The target is a protein phosphatase from Eubacteriales, possibly one domain of the full protein: MLKAYGKTDRGKVRVNNQDSFAIKSLSDTALLIVVCDGMGGEKGGNIASRNAVNIITQHISSNYREDYDQNSIRNMMLSAVSVANALVFEMAKKDETLAGMGTTLVACVVRNNLAHIVHAGDSRAYLVKGSEIYRMTRDHSVVQMLIENGELTEAEAAVHPKKHYITRALGVDSTLDAEYNEIVFTEGQILLICTDGLTNHVEEGTLLQTLLQTAADEVPQRLIDLANAHGGADNITAVVLCNR
The starting binder, a 76-residue minibinder and the first baseline, is: NMTPEEKKARAEIAFKKYKKALKEPGKSAEAMRYIAEAFLLTRDPKYLDYIAELLERMDTSNIANPDRFSLSVELN

A model of the two together, with the target as the first chain:
Amino acid sequence: MLKAYGKTDRGKVRVNNQDSFAIKSLSDTALLIVVCDGMGGEKGGNIASRNAVNIITQHISSNYREDYDQNSIRNMMLSAVSVANALVFEMAKKDETLAGMGTTLVACVVRNNLAHIVHAGDSRAYLVKGSEIYRMTRDHSVVQMLIENGELTEAEAAVHPKKHYITRALGVDSTLDAEYNEIVFTEGQILLICTDGLTNHVEEGTLLQTLLQTAADEVPQRLIDLANAHGGADNITAVVLCNR
Amino acid sequence: NMTPEEKKARAEIAFKKYKKALKEPGKSAEAMRYIAEAFLLTRDPKYLDYIAELLERMDTSNIANPDRFSLSVELN
């Protein structure tokens, strides 16, 4: 039994909310979550994230069939991302005020004890399994690339001047190399999909404690309250998915 | 493996199906499938204009939240 609860909040500092998300039932047993963190100025970021959420949601809802196998789900999700990337890219080409707009993406289709995840950027998916939390996405960021090259530690990355620079985003180039993964998602497990407005303020240990100790429908607000209590510097989005 | 000419021909068929679906009430999802197919086959930007127009017709502008927004979905 799948239950998902999501919330977005502007935060304490930003003048508008450039995060966008959707939760959609694809069938009685399948669920779609899409989370986008928009960028590229006050106007462009909102347009990029809203359009990405809209087209990905509509494409997947329109193409989804209950008899799809795993490869068909993967291809459907990658096609949705490709259409969304092209749409946002073309919008930016046609309007100078939107130049450079783009968005991060985490999209997740959950069915048959699998979470199908496609992502680009530094929005994240976490899995809570038993009493442990696992980061299921790797950030597409300058600091993550430097960590993987052996040039930075995790501690150095957390305070690095370029810690907010991402290396992949939807809508910035004519093509997008989105990263696709599948994870086992069974009864009793929790999936958290969120933007960096949460994770920049709330450590993984606190995420885990909150996810284990708070009623699922209250989790998104509790996480937003924690981020805002620590400054609320950015837009904050959290979607929690329970398999019970 | 399709040639560029085959892809273009299939895209024109998909575009005709898109236009037919637009004329029928309740066929917006079908229309979305056809126009997205035409784009993915050809990468011709003209199809992106039709996708944008269809999204406006589907009245999906309320998915994003300007400041605060919440959703919940529970499957039984």
């Amino acid at each position: 039994m799948l239950k998902a609860y999501g919330k977005t909040d502007r935060g304490k500092v930003r003048v508008n909310n450039q995060d966008s998300f959707a939760i959609k039932s694809l069938s009685d047993t399948a669920l779609l979550i899409v989370v986008c963190d928009g960028m590229g100025g006050e106007k462009g970021g909102n347009i990029a994230s809203r359009n990405a959420v809209n087209i990905i949601t509509q494409h997947i809802s329109s193409n989804y069939r209950e008899d799809y196998d795993q490869n068909s789900i993967r291809n459907m999700m990658l096609s949705a991302v490709s259409v969304a990337n092209a749409l946002v890219f073309e919008m930016a080409k046609k309007d100078e005020t939107l130049a450079g707009m783009g968005t991060t993406l985490v999209a997740c289709v959950v069915r048959n004890n699998l979470a199908h995840i496609v992502h680009a950027g530094d929005s994240r998916a976490y899995l809570v399994k038993g009493s442990e939390i696992y980061r299921m996405t790797r950030d597409h960021s300058v600091v993550q690339m430097l960590i993987e090259n052996g040039e930075l530690t995790e501690a150095e990355a957390a305070v690095h001047p370029k810690k907010h620079y991402i290396t992949r985003a939807l809508g910035v180039d004519s093509t997008l190399d989105a990263e696709y993964n599948e994870i086992v998602f069974t009864e009793g497990q929790i999936l958290l999909i969120c933007t960096d407005g949460l994770t920049n303020h709330v450590e993984e240990g606190t995420l885990l404690q909150t996810l284990l100790q708070t009623a699922a429908d209250e989790v998104p607000q509790r996480l937003i309250d924690l981020a805002n209590a620590h400054g609320g510097a950015d837009n904050i989005t959290a979607v929690v998915l329970c398999n019970r | 493996n399709m040639t560029p000419e085959e892809k273009k021909a299939r895209a024109e068929i998909a575009f005709k199906k898109y236009k037919k679906a637009l004329k029928e009430p309740g066929k917006s999802a079908e229309a979305m499938r056809y126009i997205a197919e035409a784009f993915l086959l050809t990468r011709d930007p003209k199809y992106l204009d039709y996708i944008a127009e269809l999204l406006e017709r589907m009245d999906t502008s309320n998915i994003a939240n300007p400041d605060r927004f919440s959703l919940s979905v529970e499957l039984n």

The binder covers three neighbouring parts of the target: the edge strand from Leu2 to Thr8, the strand from Ser20 to Lys24, and two helices, one running through Arg50 to Asn63 and the other through Ser79 to Lys94. Binder helices 2 and 3 lie against the target's helices, while a C-terminal binder strand, roughly residues 69 to 75, pairs with the target's edge strand. Structures and outcomes here are all computed; none is a laboratory measurement.

The first mutant carries isoleucine in place of Asp49, methionine in place of Ile51, proline in place of Asp67 and isoleucine in place of Leu71. In the baseline, Asp49 forms a salt bridge with the target's Lys94, Ile51 grazes Val83, Asp67 forms a salt bridge with Arg10, and Leu71 covers Phe21, Ala22 and Ile23. Toward the target, the mutant is predicted to be by far the weaker binder, and the baseline stays. The model finds no trustworthy placement, so new contacts cannot be read. Losing two acids that face basic target residues probably contributes.

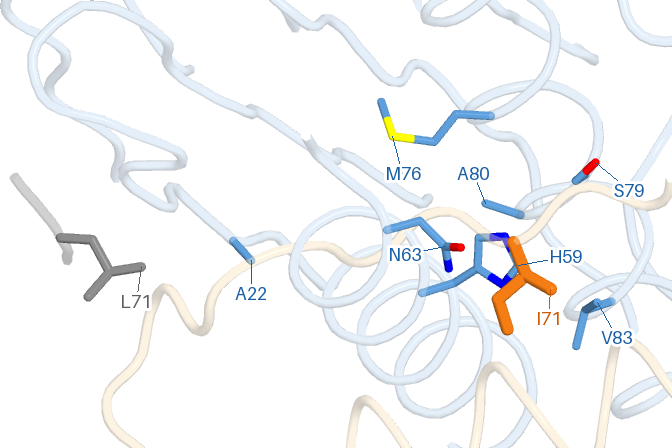
Isoleucine in place of Leu71, laid onto the earlier design's pose, near target residues Ala22, Ser79 and Val83; old side chain gray, new one orange, target residues blue. Here and below, any dashes link polar atoms that lie close in one sampled model; the text follows the consensus of the predictions, so the two can differ.

The next mutant has arginine in place of Leu48, asparagine in place of Thr60, histidine in place of Asn65 and aspartate in place of Glu74. Leu48, on helix 3, packs against the target's Ala86, Leu87 and Glu90; Glu74, on the strand, touches Lys3 and hydrogen-bonds to Tyr5. Thr60 and Asn65 make only glancing contact. One would expect this mutant to bind far more weakly than the baseline, which is kept. Its pose is unreliable too. A charged arginine probably suits the greasy surface of Ala86 and Leu87 poorly, though four swaps share the result.

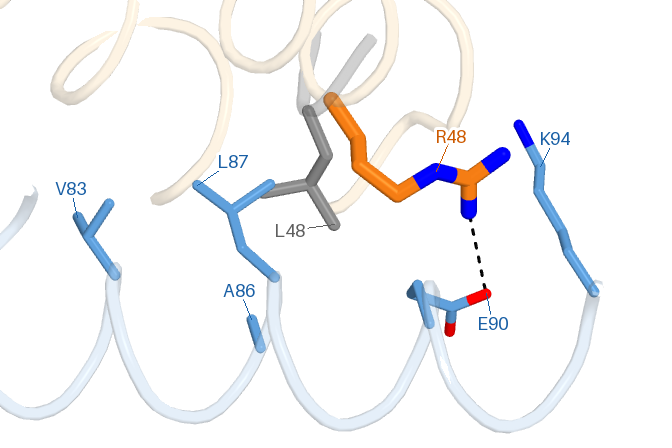
Arginine in place of Leu48, with target residues Ala86, Leu87, Glu90 and Lys94.

Two swaps follow: lysine in place of Leu55 and glycine in place of Ser72. Leu55 packs on the target's Ile55 and Gln58, and Ser72 rests on Tyr5. With both swaps in, the binder ends up a far weaker one by prediction, and the baseline is unchanged. No dependable interface emerges. Lysine likely gives up greasy contact with the target's Ile55, but the two swaps are not separated.

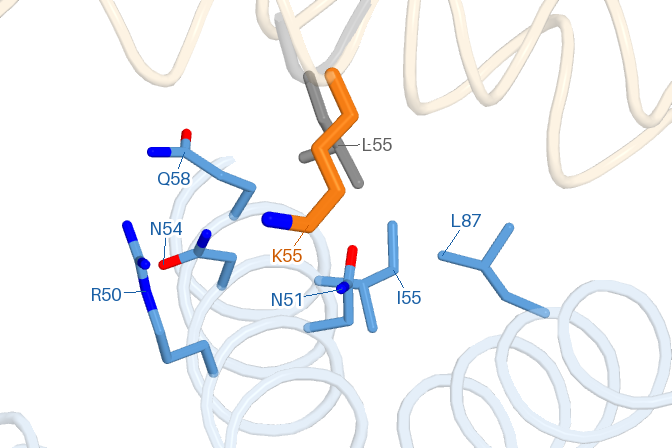
Lysine in place of Leu55, laid onto the earlier design's pose, with target residues Asn54, Ile55 and Gln58.

Another mutant changes helix 3 alone, with valine in place of Ile51 and leucine in place of Ala52. These residues only brush the target's Val83 and Leu87, respectively. Toward the target, it is predicted to be much the weaker binder, so the baseline holds. The pose is again uncertain, and such slight starting contacts do not explain so large a drop.

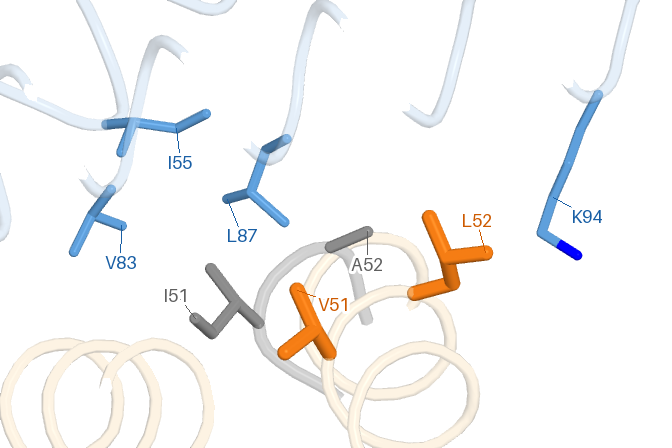
Valine in place of Ile51 and leucine in place of Ala52, with target residues Val83 and Leu87.

Next come glycine in place of Met32 and asparagine in place of Ser70. Met32, on helix 2, packs on the target's Gln58 and Ser62; Ser70, on the strand, sits against Lys7. One would expect the mutant to bind much more weakly than the baseline, which remains. No new contacts can be trusted. Glycine has no side chain to replace methionine's packing, a likely part of the loss.

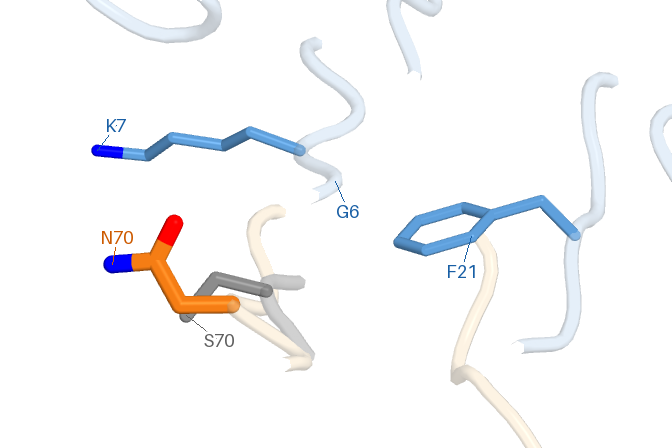
Asparagine in place of Ser70, with target residues Gly6, Lys7 and Phe21.

Position 32 changes again, with phenylalanine in place of Met32, alongside threonine in place of Glu74. The old methionine covers the target's Gln58 and Ser62, and the glutamate touches Lys3 and Tyr5, with a hydrogen bond to Tyr5. Swap both and the binder ends up, by prediction, a far stronger one; this mutant becomes the baseline. Phe32 now packs on Gln58 and His59, and Thr74 on Met1 and Lys3. The broad aromatic ring may help at position 32, but the gain belongs to the pair.

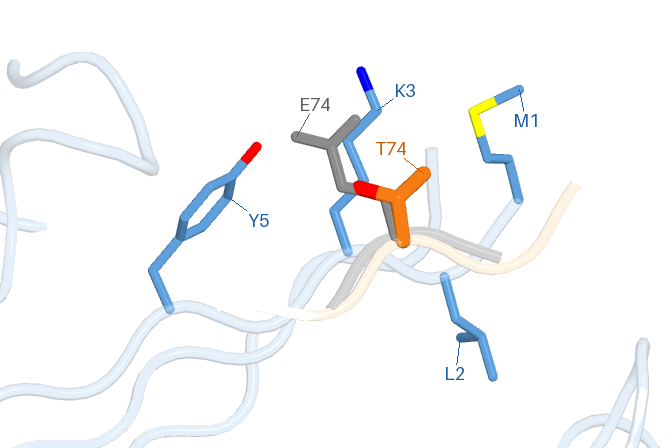
Threonine in place of Glu74, with target residues Met1, Lys3 and Tyr5.

On this new baseline, a mutant takes proline in place of Leu48 and phenylalanine in place of Leu75. Leu48 still packs on the target's Ala86, Leu87 and Glu90. Leu75 pairs backbone to backbone with Leu2 and fills a pocket that includes Ala30 and Leu31. Toward the target, the mutant is predicted to be far the weaker binder, and the baseline stays. The pose is not reliable. Proline tends to disrupt helices, a plausible problem at position 48.

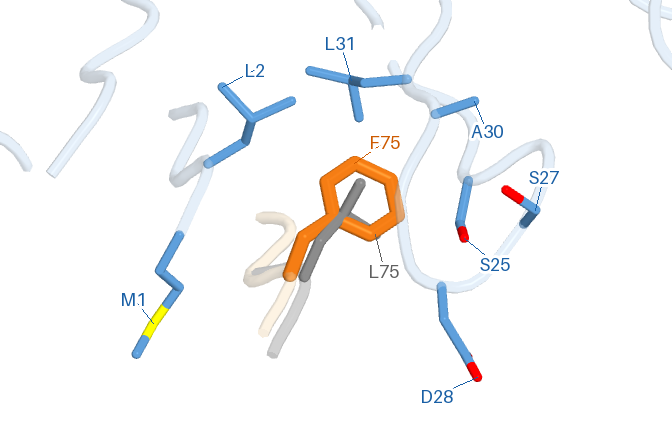
Phenylalanine in place of Leu75, with target residues Leu2, Asp28, Ala30 and Leu31.

Four swaps come together next: lysine in place of Ala29, aspartate in place of Asn62, lysine in place of Phe69 and aspartate in place of Thr74. Ala29 packs on the target's Ser62, Asn62 has no steady contact, Phe69 pairs with Thr8 and packs on Phe21, and Thr74 touches Met1 and Lys3. One would expect this mutant to bind more tightly than the baseline, and it takes over that role. Asp62 gains a salt bridge with Lys24, and Asp74 one with Lys3. Those opposite charges probably help, whereas Lys29 sits near Lys24, a like charge. Lys69 keeps its pairing with Thr8 but leaves Phe21.

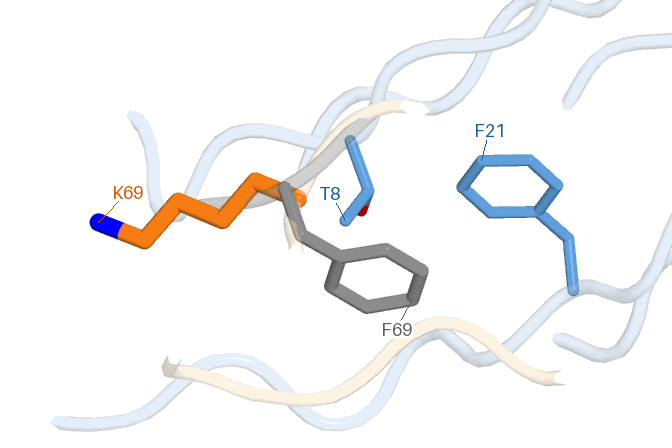
Lysine in place of Phe69, with target residues Thr8 and Phe21.

The following mutant has lysine in place of Leu48, methionine in place of Leu71, proline in place of Val73 and isoleucine in place of Leu75. Leu48 packs on the target's helix at Ala86 and Leu87; the other three belong to the pairing segment, where Leu71 meets Gly6, Val73 meets Ala4 and Leu75 meets Leu2. With these swaps the binder ends up a far weaker one in the prediction, and the baseline is retained. No confident interface forms. Proline cannot donate a backbone hydrogen bond, which may hurt the strand pairing.

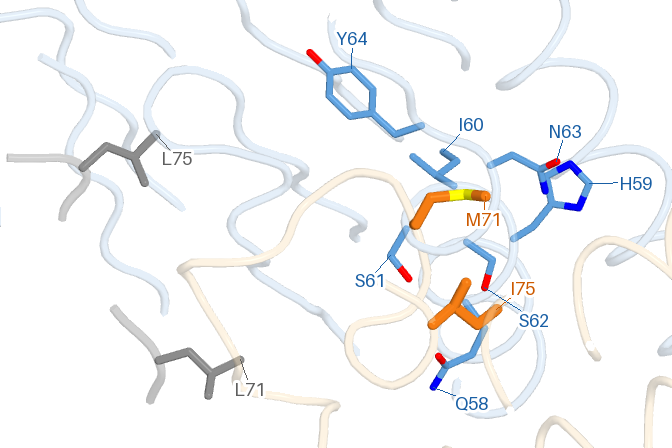
Isoleucine in place of Leu75 and methionine in place of Leu71, laid onto the earlier design's pose, with target residues Gln58, His59 and Ser62.

Two loop swaps come next: glutamate in place of Asp62 and methionine in place of Ala64. Asp62 pairs with the target's Ile23 and forms a salt bridge with Lys24; Ala64 pairs with and packs on Phe21. Toward the target, the mutant is predicted to be much the weaker binder, so the baseline holds. Glu62 keeps the salt bridge but loses the Ile23 pairing, and Met64 keeps its contacts with Phe21. A few contacts elsewhere fade, but none of this accounts for the size of the drop.

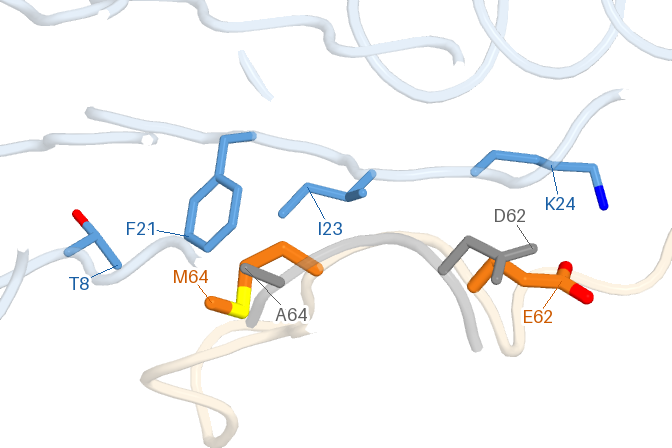
Glutamate in place of Asp62 and methionine in place of Ala64, with target residues Phe21, Ile23 and Lys24.

Tyrosine then goes in place of both Leu48 and Asp62. The old leucine packs on the target's Ala86, Leu87 and Glu90, and the old aspartate holds Lys24 by a salt bridge. One would expect the mutant to bind more weakly than the baseline, which stays in place. Tyr48 touches the same three residues. Tyr62 keeps the Ile23 pairing and gains hydrogen bonds to Asn54 and Gln58, but has no charge to offer Lys24, a likely cost.

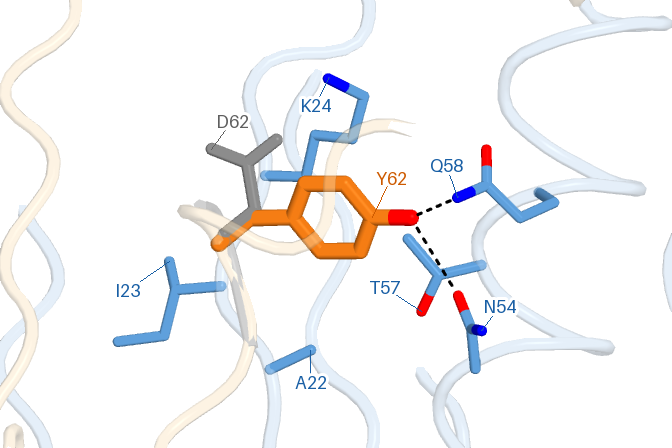
Tyrosine in place of Asp62, with target residues Ile23, Lys24, Asn54 and Gln58.

Tyrosine in place of Leu48 returns, now with phenylalanine in place of Leu40. Leu40, on helix 2, packs on the target's Val83, close to where Leu48 covers Ala86 and Leu87. Make these swaps and the binder ends up, by prediction, far weaker; the baseline is unchanged. Phe40 touches Ser79 instead of Val83, and Tyr48 no longer reaches Ala86. Lost greasy packing is a reasonable explanation for part of the drop.

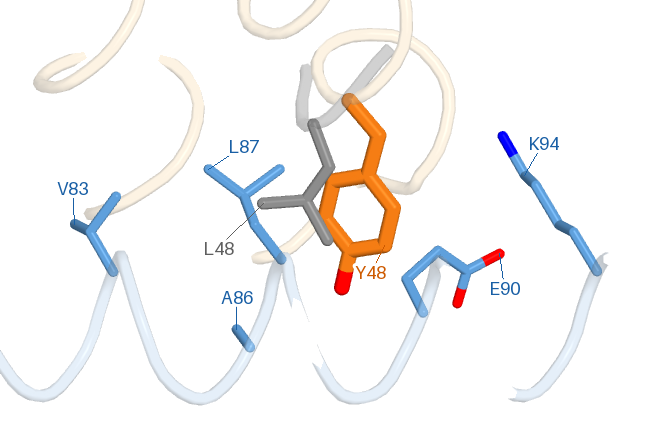
Tyrosine in place of Leu48, with target residues Val83, Ala86, Leu87 and Glu90.

A four-swap mutant has histidine in place of Phe32, isoleucine in place of Leu55, valine in place of Leu75 and histidine in place of Asn76. Phe32 packs on the target's Gln58, His59 and Ser62, Leu55 on Asn54, Ile55 and Gln58, and Leu75 around Leu2 and Leu31; Asn76 barely makes contact. Toward the target, this is predicted to be by far the weaker binder, and the baseline stays. Yet His32 adds a hydrogen bond to His59, Ile55 keeps its neighbours, and His76 pairs with Asp28. Val75 loses Asp28 and Ala30 but gains Ser25. The contacts leave the large loss unexplained.

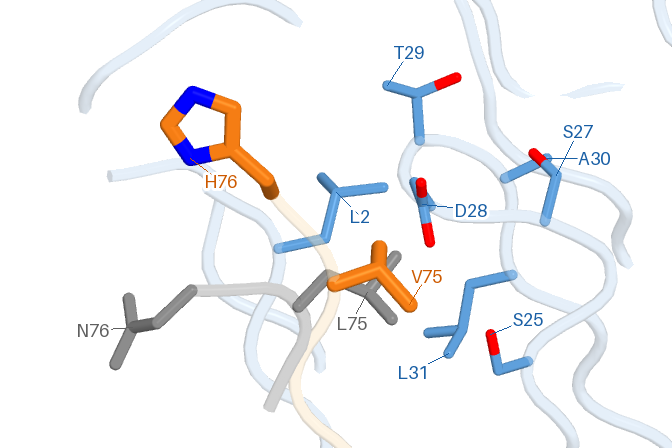
Valine in place of Leu75 and histidine in place of Asn76, with target residues Leu2, Asp28, Ala30 and Leu31.

Next, methionine goes in place of Phe32, glutamine in place of Leu40, phenylalanine in place of Met58 and threonine in place of Asn65. Phe32 covers the target's Gln58, His59 and Ser62, Leu40 packs on Val83, Met58 on Gln58, and Asn65 has no steady partner. One would expect the mutant to bind about as tightly as the baseline, which is not replaced. Met32 shifts to Ile55 and Ser62, Gln40 keeps Val83 and adds a hydrogen bond to Ser79, and Phe58 stays on Gln58. Gains and losses may offset one another.

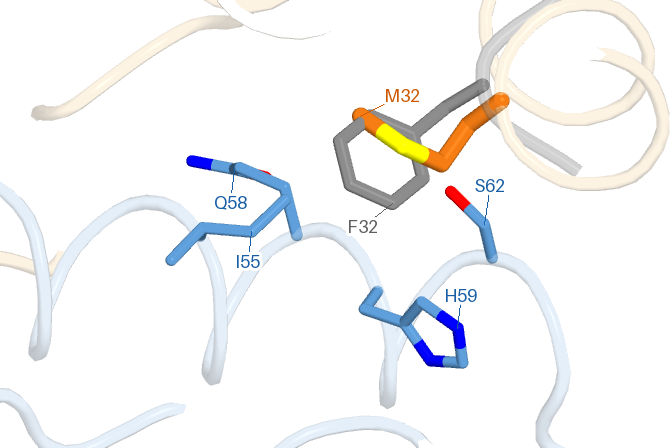
Methionine in place of Phe32, with target residues Ile55, Gln58, His59 and Ser62.

On the strand, glutamine goes in place of Leu71 and glutamate in place of Asp74. Leu71 packs on the target's Phe21, Ala22 and Ile23, while Asp74 forms a salt bridge with Lys3. With both swaps the binder ends up a weaker one, as modelled, and the baseline remains. Gln71 keeps its packing and adds a hydrogen bond to the backbone of Ile23. Glu74 turns to Tyr5 and loses the Lys3 salt bridge, a probable part of the cost.

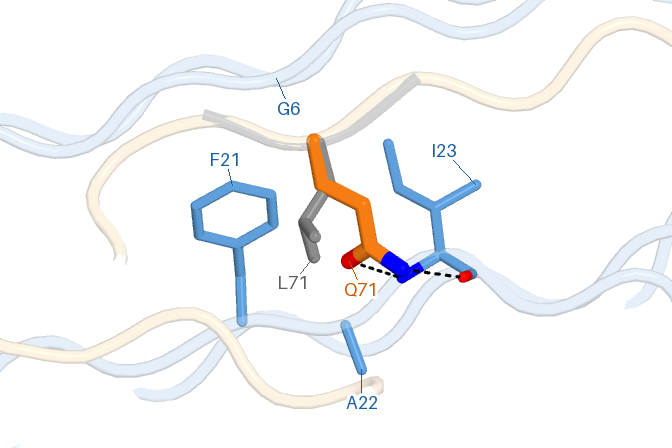
Glutamine in place of Leu71, with target residues Gly6, Phe21, Ala22 and Ile23.

Tyrosine in place of Arg33 comes with phenylalanine in place of Leu71. Arg33, on helix 2, hydrogen-bonds to the backbone of the target's Ser62 and packs on Ser62 and Asn63; Leu71 still covers Phe21, Ala22 and Ile23. Toward the target, the mutant is predicted to be far the weaker binder, and the baseline holds. Tyr33 keeps only Asn63, and Phe71 loses Ala22. The missing hydrogen bond from Arg33 likely matters, though the swaps are not tested apart.

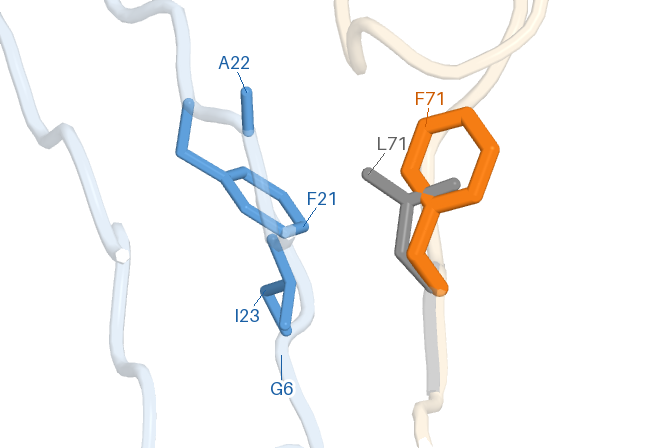
Phenylalanine in place of Leu71, with target residues Gly6, Phe21, Ala22 and Ile23.

Another mutant has glutamine in place of Met58, glutamine in place of Asp59, aspartate in place of Asn65 and phenylalanine in place of Leu75. Met58 packs on the target's Gln58, the backbone of Asp59 hydrogen-bonds to that same Gln58, Asn65 is free, and Leu75 fills the pocket around Leu2, Ala30 and Leu31. One would expect the mutant to bind far more weakly than the baseline, which stays. Gln58 and Gln59 of the binder barely reach the target, and Phe75 loses Thr29 and Ala30. Arg33 also drops its hydrogen bond, so weaker polar contact may contribute.

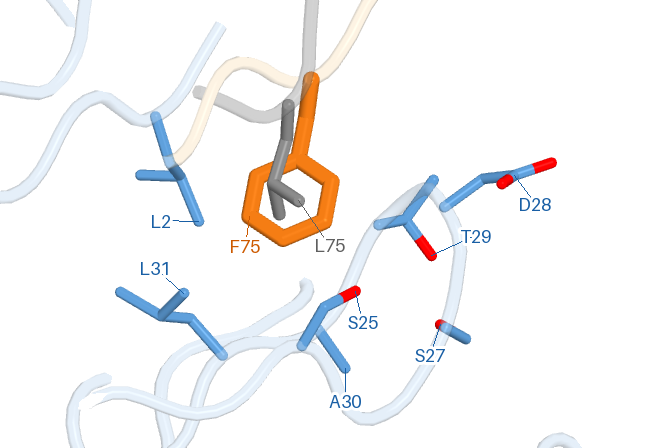
Phenylalanine in place of Leu75, with target residues Leu2, Asp28, Ala30 and Leu31.

The overall best is therefore the mutant that brought in Lys29, Asp62, Lys69 and Asp74 on top of Phe32, and it is predicted to bind far more tightly than the starting design: NMTPEEKKARAEIAFKKYKKALKEPGKSKEAFRYIAEAFLLTRDPKYLDYIAELLERMDTSDIANPDRKSLSVDLN

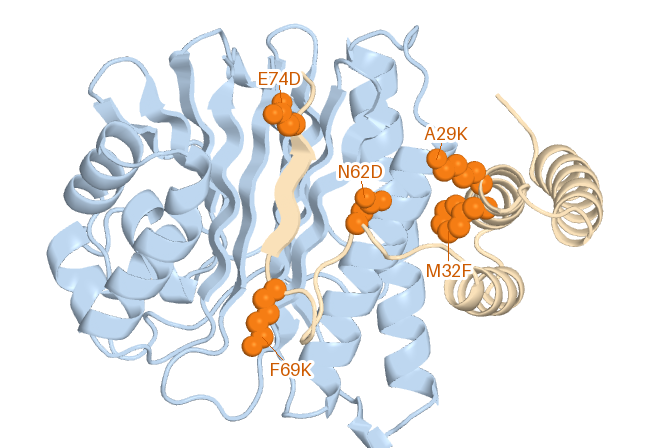
The whole final complex, target pale blue and binder pale orange, with side chains that differ from the start as orange spheres.

The predictions favor a binder that keeps its strand paired with the target's edge strand and sets leucines at positions 71 and 75. Isoleucine, methionine, glutamine and phenylalanine at 71, and phenylalanine, isoleucine and valine at 75, all appear only in weaker mutants, though always with other swaps. Leucine is likewise favored at 48, against Ala86 and Leu87 of the target: arginine, lysine, proline and tyrosine there all accompany losses.

Acids suit the places that face target lysines. Aspartate at 62 meets Lys24 and at 74 meets Lys3; both arrive in the best design, and replacing either accompanies a loss. Aspartate at 74 also appears in one poor mutant, so it is no guarantee. Asp49, facing Lys94, and Arg33, bonded to the backbone of Ser62, look worth keeping. Position 32 seems to want a sizeable side chain, with phenylalanine or methionine both workable.

What to avoid, on these predictions, is charge against the greasy helix surface, proline within helix 3 or the pairing strand, and casual changes to Ile51 and Ala52, whose light contacts understate the risk. Since no swap is tested alone, each lesson is a lead rather than a rule.